Student: How does a binder grip a mostly helical site where greasy side chains lie among acidic and basic ones? The target is a DUF6455 domain-containing protein from Paracoccaceae, and the binder is a nanobody.

The target sequence is: MFEWIRRLARQDHDLATISALGERDLSDMGVSREQALNLAAMPRAIPARVQAMGRVFDLDADALQRDRAQWVNMVETCAECPHTLECRSFLSLGDFARPGAAGFCPNSAAFRGQTAAA

The starting binder is: QVQLQESGGGLVQAGGSLRLSCAASGGSLSLYPLAWFRQAPGKAREFAAGIGVNNGTADYEDSVKGRFTISRDNAKNTMYLQMNSLKPEDTAVYYCAARYFWLGGELSEEEGYQYWGKGTQVTVSS

Co-folded model of the target and the binder:
Amino acid sequence: MFEWIRRLARQDHDLATISALGERDLSDMGVSREQALNLAAMPRAIPARVQAMGRVFDLDADALQRDRAQWVNMVETCAECPHTLECRSFLSLGDFARPGAAGFCPNSAAFRGQTAAA
Amino acid sequence: QVQLQESGGGLVQAGGSLRLSCAASGGSLSLYPLAWFRQAPGKAREFAAGIGVNNGTADYEDSVKGRFTISRDNAKNTMYLQMNSLKPEDTAVYYCAARYFWLGGELSEEEGYQYWGKGTQVTVSS
Repeated sequence: MFEWIRRLARQDHDLATISALGERDLSDMGVSREQALNLAAMPRAIPARVQAMGRVFDLDADALQRDRAQWVNMVETCAECPHTLECRSFLSLGDFARPGAAGFCPNSAAFRGQTAAA
Repeated sequence: QVQLQESGGGLVQAGGSLRLSCAASGGSLSLYPLAWFRQAPGKAREFAAGIGVNNGTADYEDSVKGRFTISRDNAKNTMYLQMNSLKPEDTAVYYCAARYFWLGGELSEEEGYQYWGKGTQVTVSS
């Protein structure tokens, strides 16, 4: 079975469930229905890329999503980023990927802001 | 804030069955992908089973596939793990966990799960 086909099937089920949920449930999570649907429709590679970049700045998934509005902005920014090949090459450096070399990333200022606030 | 509580653990003979429950309070589980992780004594915690926001999107660690069934009942705000044909190597503390649906990665990746239960002991005797 192709893994990407399984992932698409899971995304479709998640979208249907999100569409059916009440506004109270969405508000408790800190997102609008439109935000939730947009986030659910994205390929999982996009938030995964934001998380990988966050780790370069010593930010884990909990830290990145703590400010919900900022998390949504970072994911949407990354979804439209024209530098995806450069980002992939940079992240392939592993431990040698340094925050100072992440200037190409449109989210770099946001990551630095979260690190400084910590 | 969602708070998770496991129940249903215990001692069972090899070949037996147990059903674990994970009940949530302080919020609805309906938008959360969920999973069971387990930790045997002296070992790292490992993925056992995960489920998307509905019952149609489940994933299993290879050693439990065909024996364990993960499910959720959103009306009861509860997730379940039906464990059949139990083996001594299934002995572990079982943790339920919830993640936000907007994170990347696989259901099996421990990073990304933000809410965890305290765990329930499952012991399978020979």

Tutor: It has to cover the greasy surface while leaving nearby polar groups with partners or water. Every structure and outcome here is predicted, not measured. Numbering runs sequentially along each chain, without an antibody scheme, and replacements are always in the binder.

Student: Ser28 in CDR1 grazes target Asp25, and Gly105 in CDR3 grazes target Ala48. Is the S28N, G105A mutant a better binder than the starting design?

Tutor: No, it is predicted to be poorer. Asn28 finds no steady partner, and Ala105 only brushes target Arg44. The pose shifts: binder Leu31 trades target Ile18 for Asp25, Asn54 loses its hydrogen bond to target Thr17, and Tyr100 leaves target Gln65. The added methyl may disturb CDR3, though either replacement could be responsible. The start remains the running best.

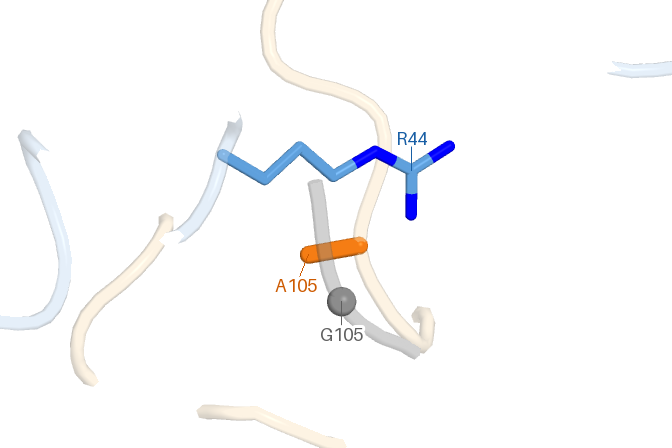
G105A near target Arg44, with the old binder overlaid on the new pose; old side chains are gray, new ones orange and target residues blue. Here and below, any dashes link polar atoms that lie close in one sampled model; the text follows the consensus of the predictions, so the two can differ.

Student: Ser30 rests against target Leu21, and the Gly104 backbone hydrogen-bonds to target Gln51. What happens to binding with S30H and G104V?

Tutor: It likely drops sharply, and no reliable pose emerges. Glycine fits tight spaces and unusual backbone angles, so branched valine may be awkward here.

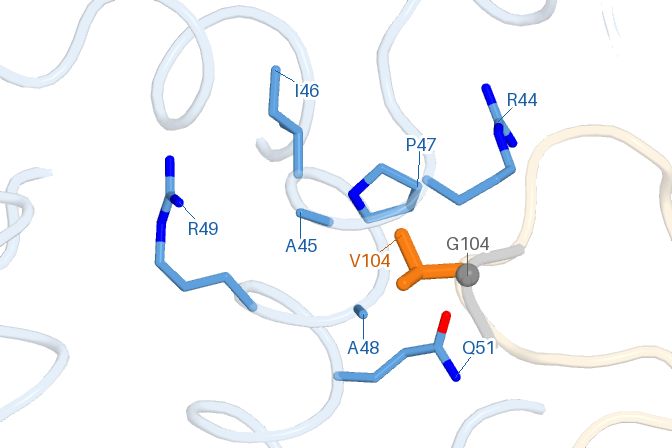
G104V overlaid on the earlier pose, near target Arg44, Pro47, Ala48 and Gln51.

Student: In CDR3, Trp102 contacts target Met29, Val31, Leu39, Arg68 and Trp71 and hydrogen-bonds to Gln65, while Ser108 has no steady contact. Do W102F and S108A hold the target more firmly than the running best?

Tutor: No, far less firmly in the prediction, with no dependable placement. Phenylalanine is smaller and lacks the indole NH, so I suspect it leaves this pocket underfilled.

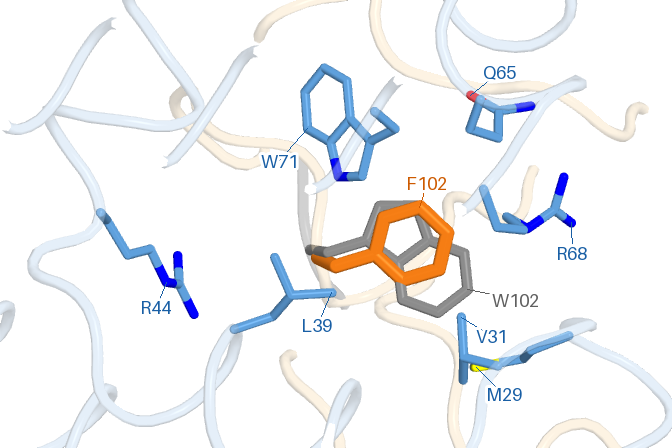
W102F among target Met29, Val31, Leu39, Gln65, Arg68 and Trp71.

Student: Tyr100 lies against target Met29, Gln65 and Arg68, hydrogen-bonding to the arginine. Glu111, also in CDR3, forms a salt bridge with target Arg55. Does Y100Q with E111N gain or lose affinity?

Tutor: It loses a great deal of predicted affinity, and its position is uncertain. Amides can hydrogen-bond, but they supply neither a broad ring nor a negative charge, and both losses may matter.

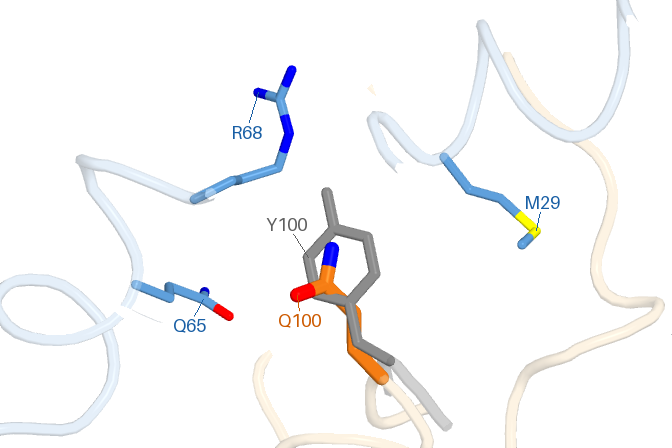
Y100Q beside target Met29, Gln65 and Arg68.

Student: Leu103 touches target Gln51, Ala61, Gln65 and Trp71, and its backbone hydrogen-bonds to Arg44. Is L103M, paired with Y100N at that same tyrosine, a better binder?

Tutor: No, it is computed to be much poorer, without a credible pose. Methionine stays hydrophobic, so the missing ring is the likelier cause, though the pair cannot prove it.

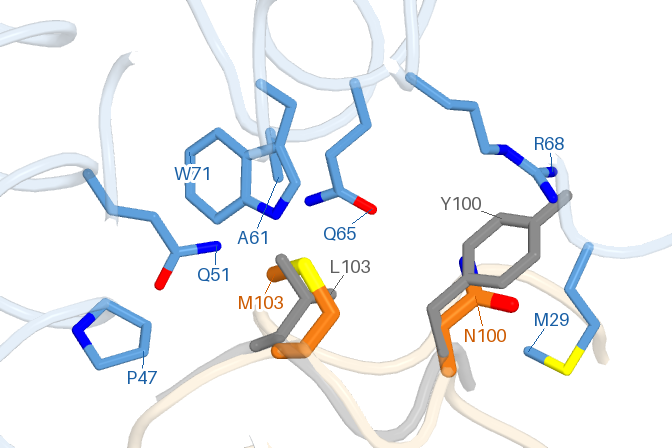
L103M and Y100N near target Met29, Gln51, Ala61, Gln65, Arg68 and Trp71.

Student: In CDR3, Glu106 sits near the like-charged target Glu3, and Gln114 hydrogen-bonds to target Gln65. What happens with E106R and Q114D?

Tutor: Binding likely falls steeply, and the complex is left unresolved. Relieving one repulsion may create others: target Arg7 and Arg10 are near position 106, and Asp114 could face target Asp62.

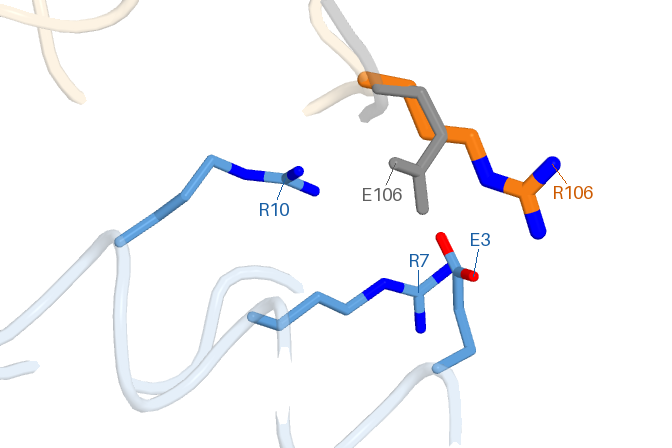
E106R overlaid on the earlier pose, near target Glu3, Arg7 and Arg10.

Student: Phe101 nestles among target Ile18, Met29, Ala36, Leu39 and Ala40, with a backbone hydrogen bond to Arg44. Does F101D, together with S30V beside target Leu21, give a firmer hold?

Tutor: No, the modelled hold is far weaker, with no trustworthy pose. Burying a carboxylate among nonpolar groups strips away its water and offers little in return, which probably outweighs anything Val30 does.

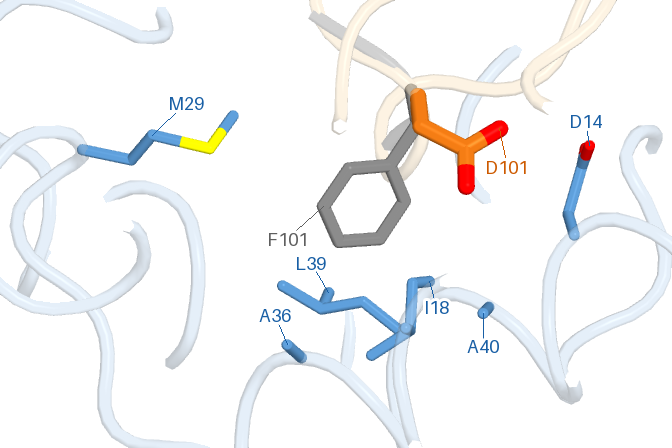
F101D overlaid on the earlier pose, among target Ile18, Met29, Ala36, Leu39 and Ala40.

Student: Leu31 in CDR1 touches target Ile18, Leu21 and Met29, and Gln114 has its bond to target Gln65. Does L31F with Q114K gain or lose affinity?

Tutor: It gains predicted affinity and becomes the running best. Phe31 gives up Met29 but spreads across target Thr17, Ile18, Ala20, Leu21 and Asp25. Lys114 forms a salt bridge with target Asp62, while binder Asn54 loses its hydrogen bond to Thr17. Both the wider ring and the charge pair plausibly help.

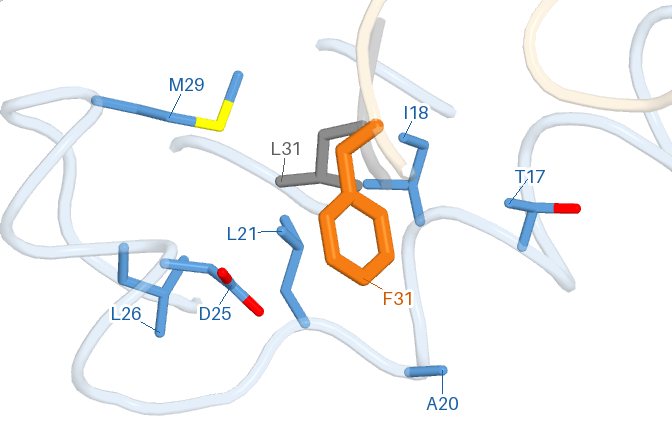
L31F against target Thr17, Ile18, Ala20, Leu21 and Asp25.

Student: Ser30 now just brushes target Thr17. Glu111 pairs with target Arg55, touches Asp60 and hydrogen-bonds to the Ala61 backbone. Is S30H with E111N better than the new running best?

Tutor: No, it is predicted to be poorer. His30 still only brushes Thr17, Asn111 keeps just a faint contact with Ala61, and binder Phe31 slips off target Ile18. The lost salt bridge is the likely cost. Since a pose survives, G104V and Y100Q look more suspect in the earlier pairs, although the background differs.

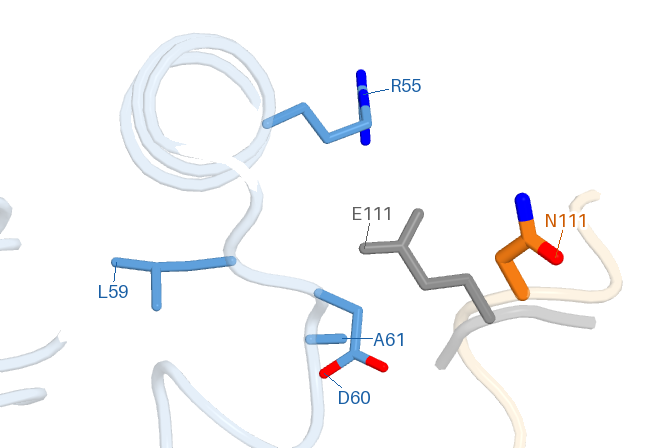
E111N near target Arg55, Asp60 and Ala61.

Student: Tyr100 still meets target Met29, Gln65 and Arg68, and Glu111 still meets Arg55. What happens with Y100D and E111D?

Tutor: Binding likely goes far down, with no convincing arrangement. Asp111 keeps the charge but has less reach. Glutamine, asparagine and aspartate at 100 all accompany large losses, which suggests the ring matters.

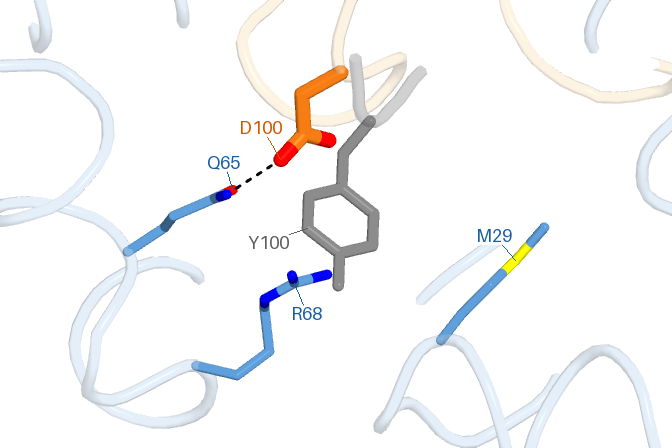
Y100D beside target Met29, Gln65 and Arg68.

Student: Asn54 in CDR2 lightly touches target His13, Asp14 and Thr17, and Trp102 fills its pocket by target Trp71. Do N54E and W102E bind more firmly?

Tutor: No, much less firmly by prediction, and the binder cannot be placed reliably. Glu102 would put charge in a largely greasy pocket, and Glu54 might be repelled by target Asp14.

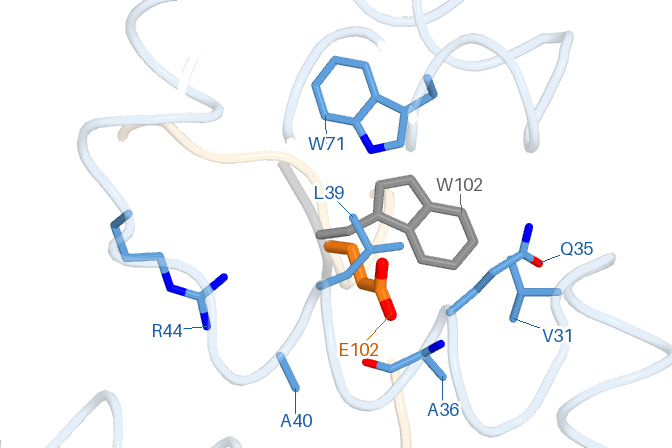
W102E overlaid on the earlier pose, near target Val31, Leu39, Arg44 and Trp71.

Student: Val53 in CDR2 rests on target Asp14 and Thr17. Does V53I, with E111L at the salt bridge to target Arg55, gain or lose affinity?

Tutor: It loses heavily in the computation, leaving no secure pose. Leucine cannot form Glu111's polar bonds, and isoleucine may crowd the target helix. Asn111 also lacks the charge yet keeps a pose, so the contacts do not fully explain this drop.

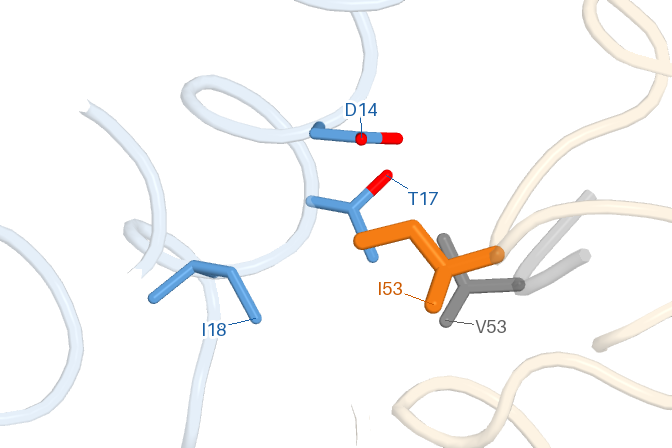
V53I beside target Asp14, Thr17 and Ile18.

Student: Asn54 has only those light contacts, while Phe101 sits among target Ile18, Met29, Ala36, Leu39 and Ala40. Is N54Y with F101Y a better binder?

Tutor: No, it is expected to be far poorer, and its placement is doubtful. The pocket may have no room or partner for a hydroxyl, or Tyr54 may be too bulky.

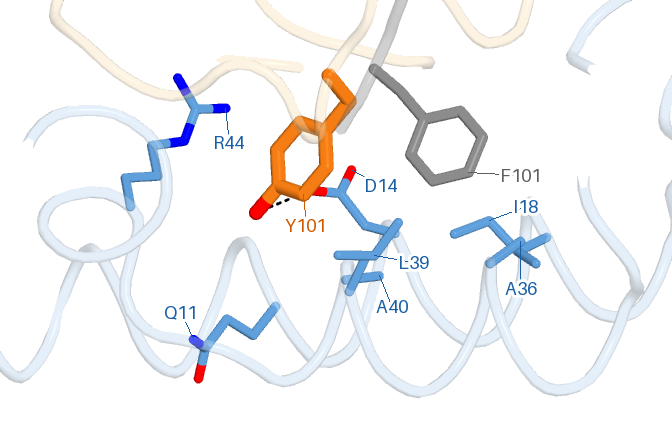
F101Y near target Asp14, Ile18, Ala36, Leu39 and Ala40.

Student: Ser28 grazes target Asp25, and Ser30 grazes target Thr17. What happens with S28K and S30Q?

Tutor: Binding likely goes up, making this the running best. Lys28 lies against Asp25 and forms a salt bridge with it, whereas Gln30 still barely reaches Thr17. Binder Leu103 regains its backbone bond to target Arg44, and Val53 leaves target Asp14. Lysine's reach and charge are the probable explanation, though its effect is not isolated.

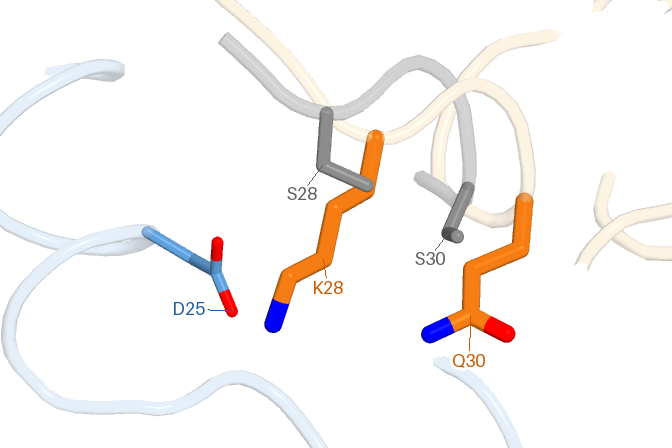
S28K and S30Q, shown with target Asp25.

Student: Val53 now rests on target Thr17, and Leu103 contacts target Gln51, Ala61, Gln65 and Trp71, with its backbone bonded to Arg44. Do V53R and L103D hold more firmly?

Tutor: No, the predicted hold is far weaker, and no pose is well supported. Aspartate would bury a charge where leucine packs, and arginine may be too large at 53.

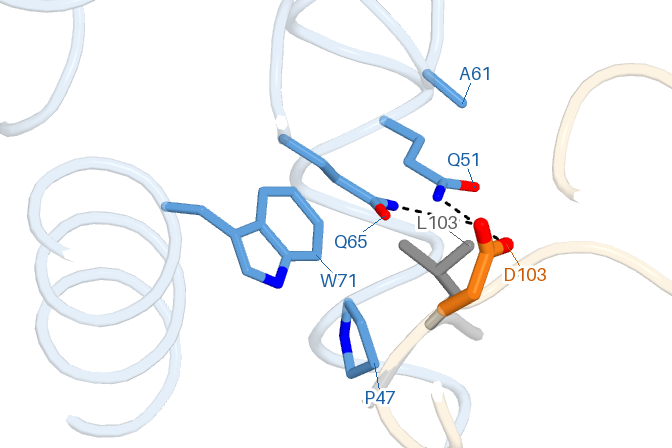
L103D near target Pro47, Gln51, Ala61, Gln65 and Trp71.

Student: Which design is best overall?

Tutor: The one carrying S28K, S30Q, L31F and Q114K. It is predicted to bind far better than the start, with moderate confidence in its interface.

Its sequence is: QVQLQESGGGLVQAGGSLRLSCAASGGKLQFYPLAWFRQAPGKAREFAAGIGVNNGTADYEDSVKGRFTISRDNAKNTMYLQMNSLKPEDTAVYYCAARYFWLGGELSEEEGYKYWGKGTQVTVSS

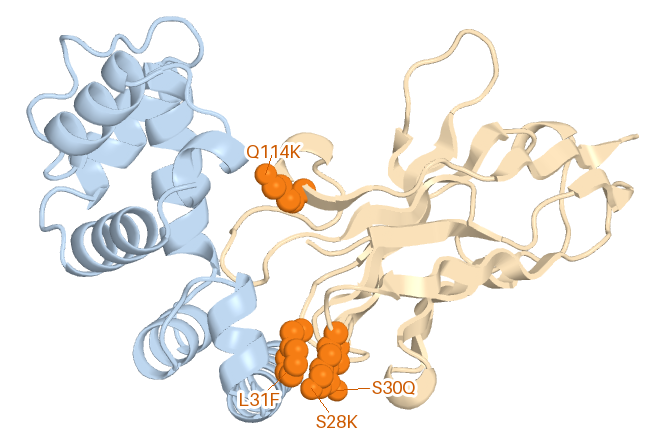
The whole final complex, with the target pale blue, the binder pale orange and side chains that differ from the start as orange spheres.

Student: So what does this target want from a binder?

Tutor: The predictions favor keeping the CDR3 core intact. That means Tyr100 against target Met29 and Arg68, Phe101 in the nonpolar pocket by target Ile18 and Leu39, Trp102 and Leu103 against target Trp71, and Gly104 with its backbone bonded to target Gln51.

Around that core, they favor a broad ring at binder position 31, over target Thr17 and Leu21, and long side chains that complement the target's charges: Lys28 for Asp25, Glu111 for Arg55 and Lys114 for Asp62.

They disfavor charges or smaller side chains at binder positions 100 to 103, a hydroxyl on Phe101, extra bulk at 53, 54, 104 or 105, and giving up Glu111. Because every mutant combines two replacements, these preferences for single positions remain inferences.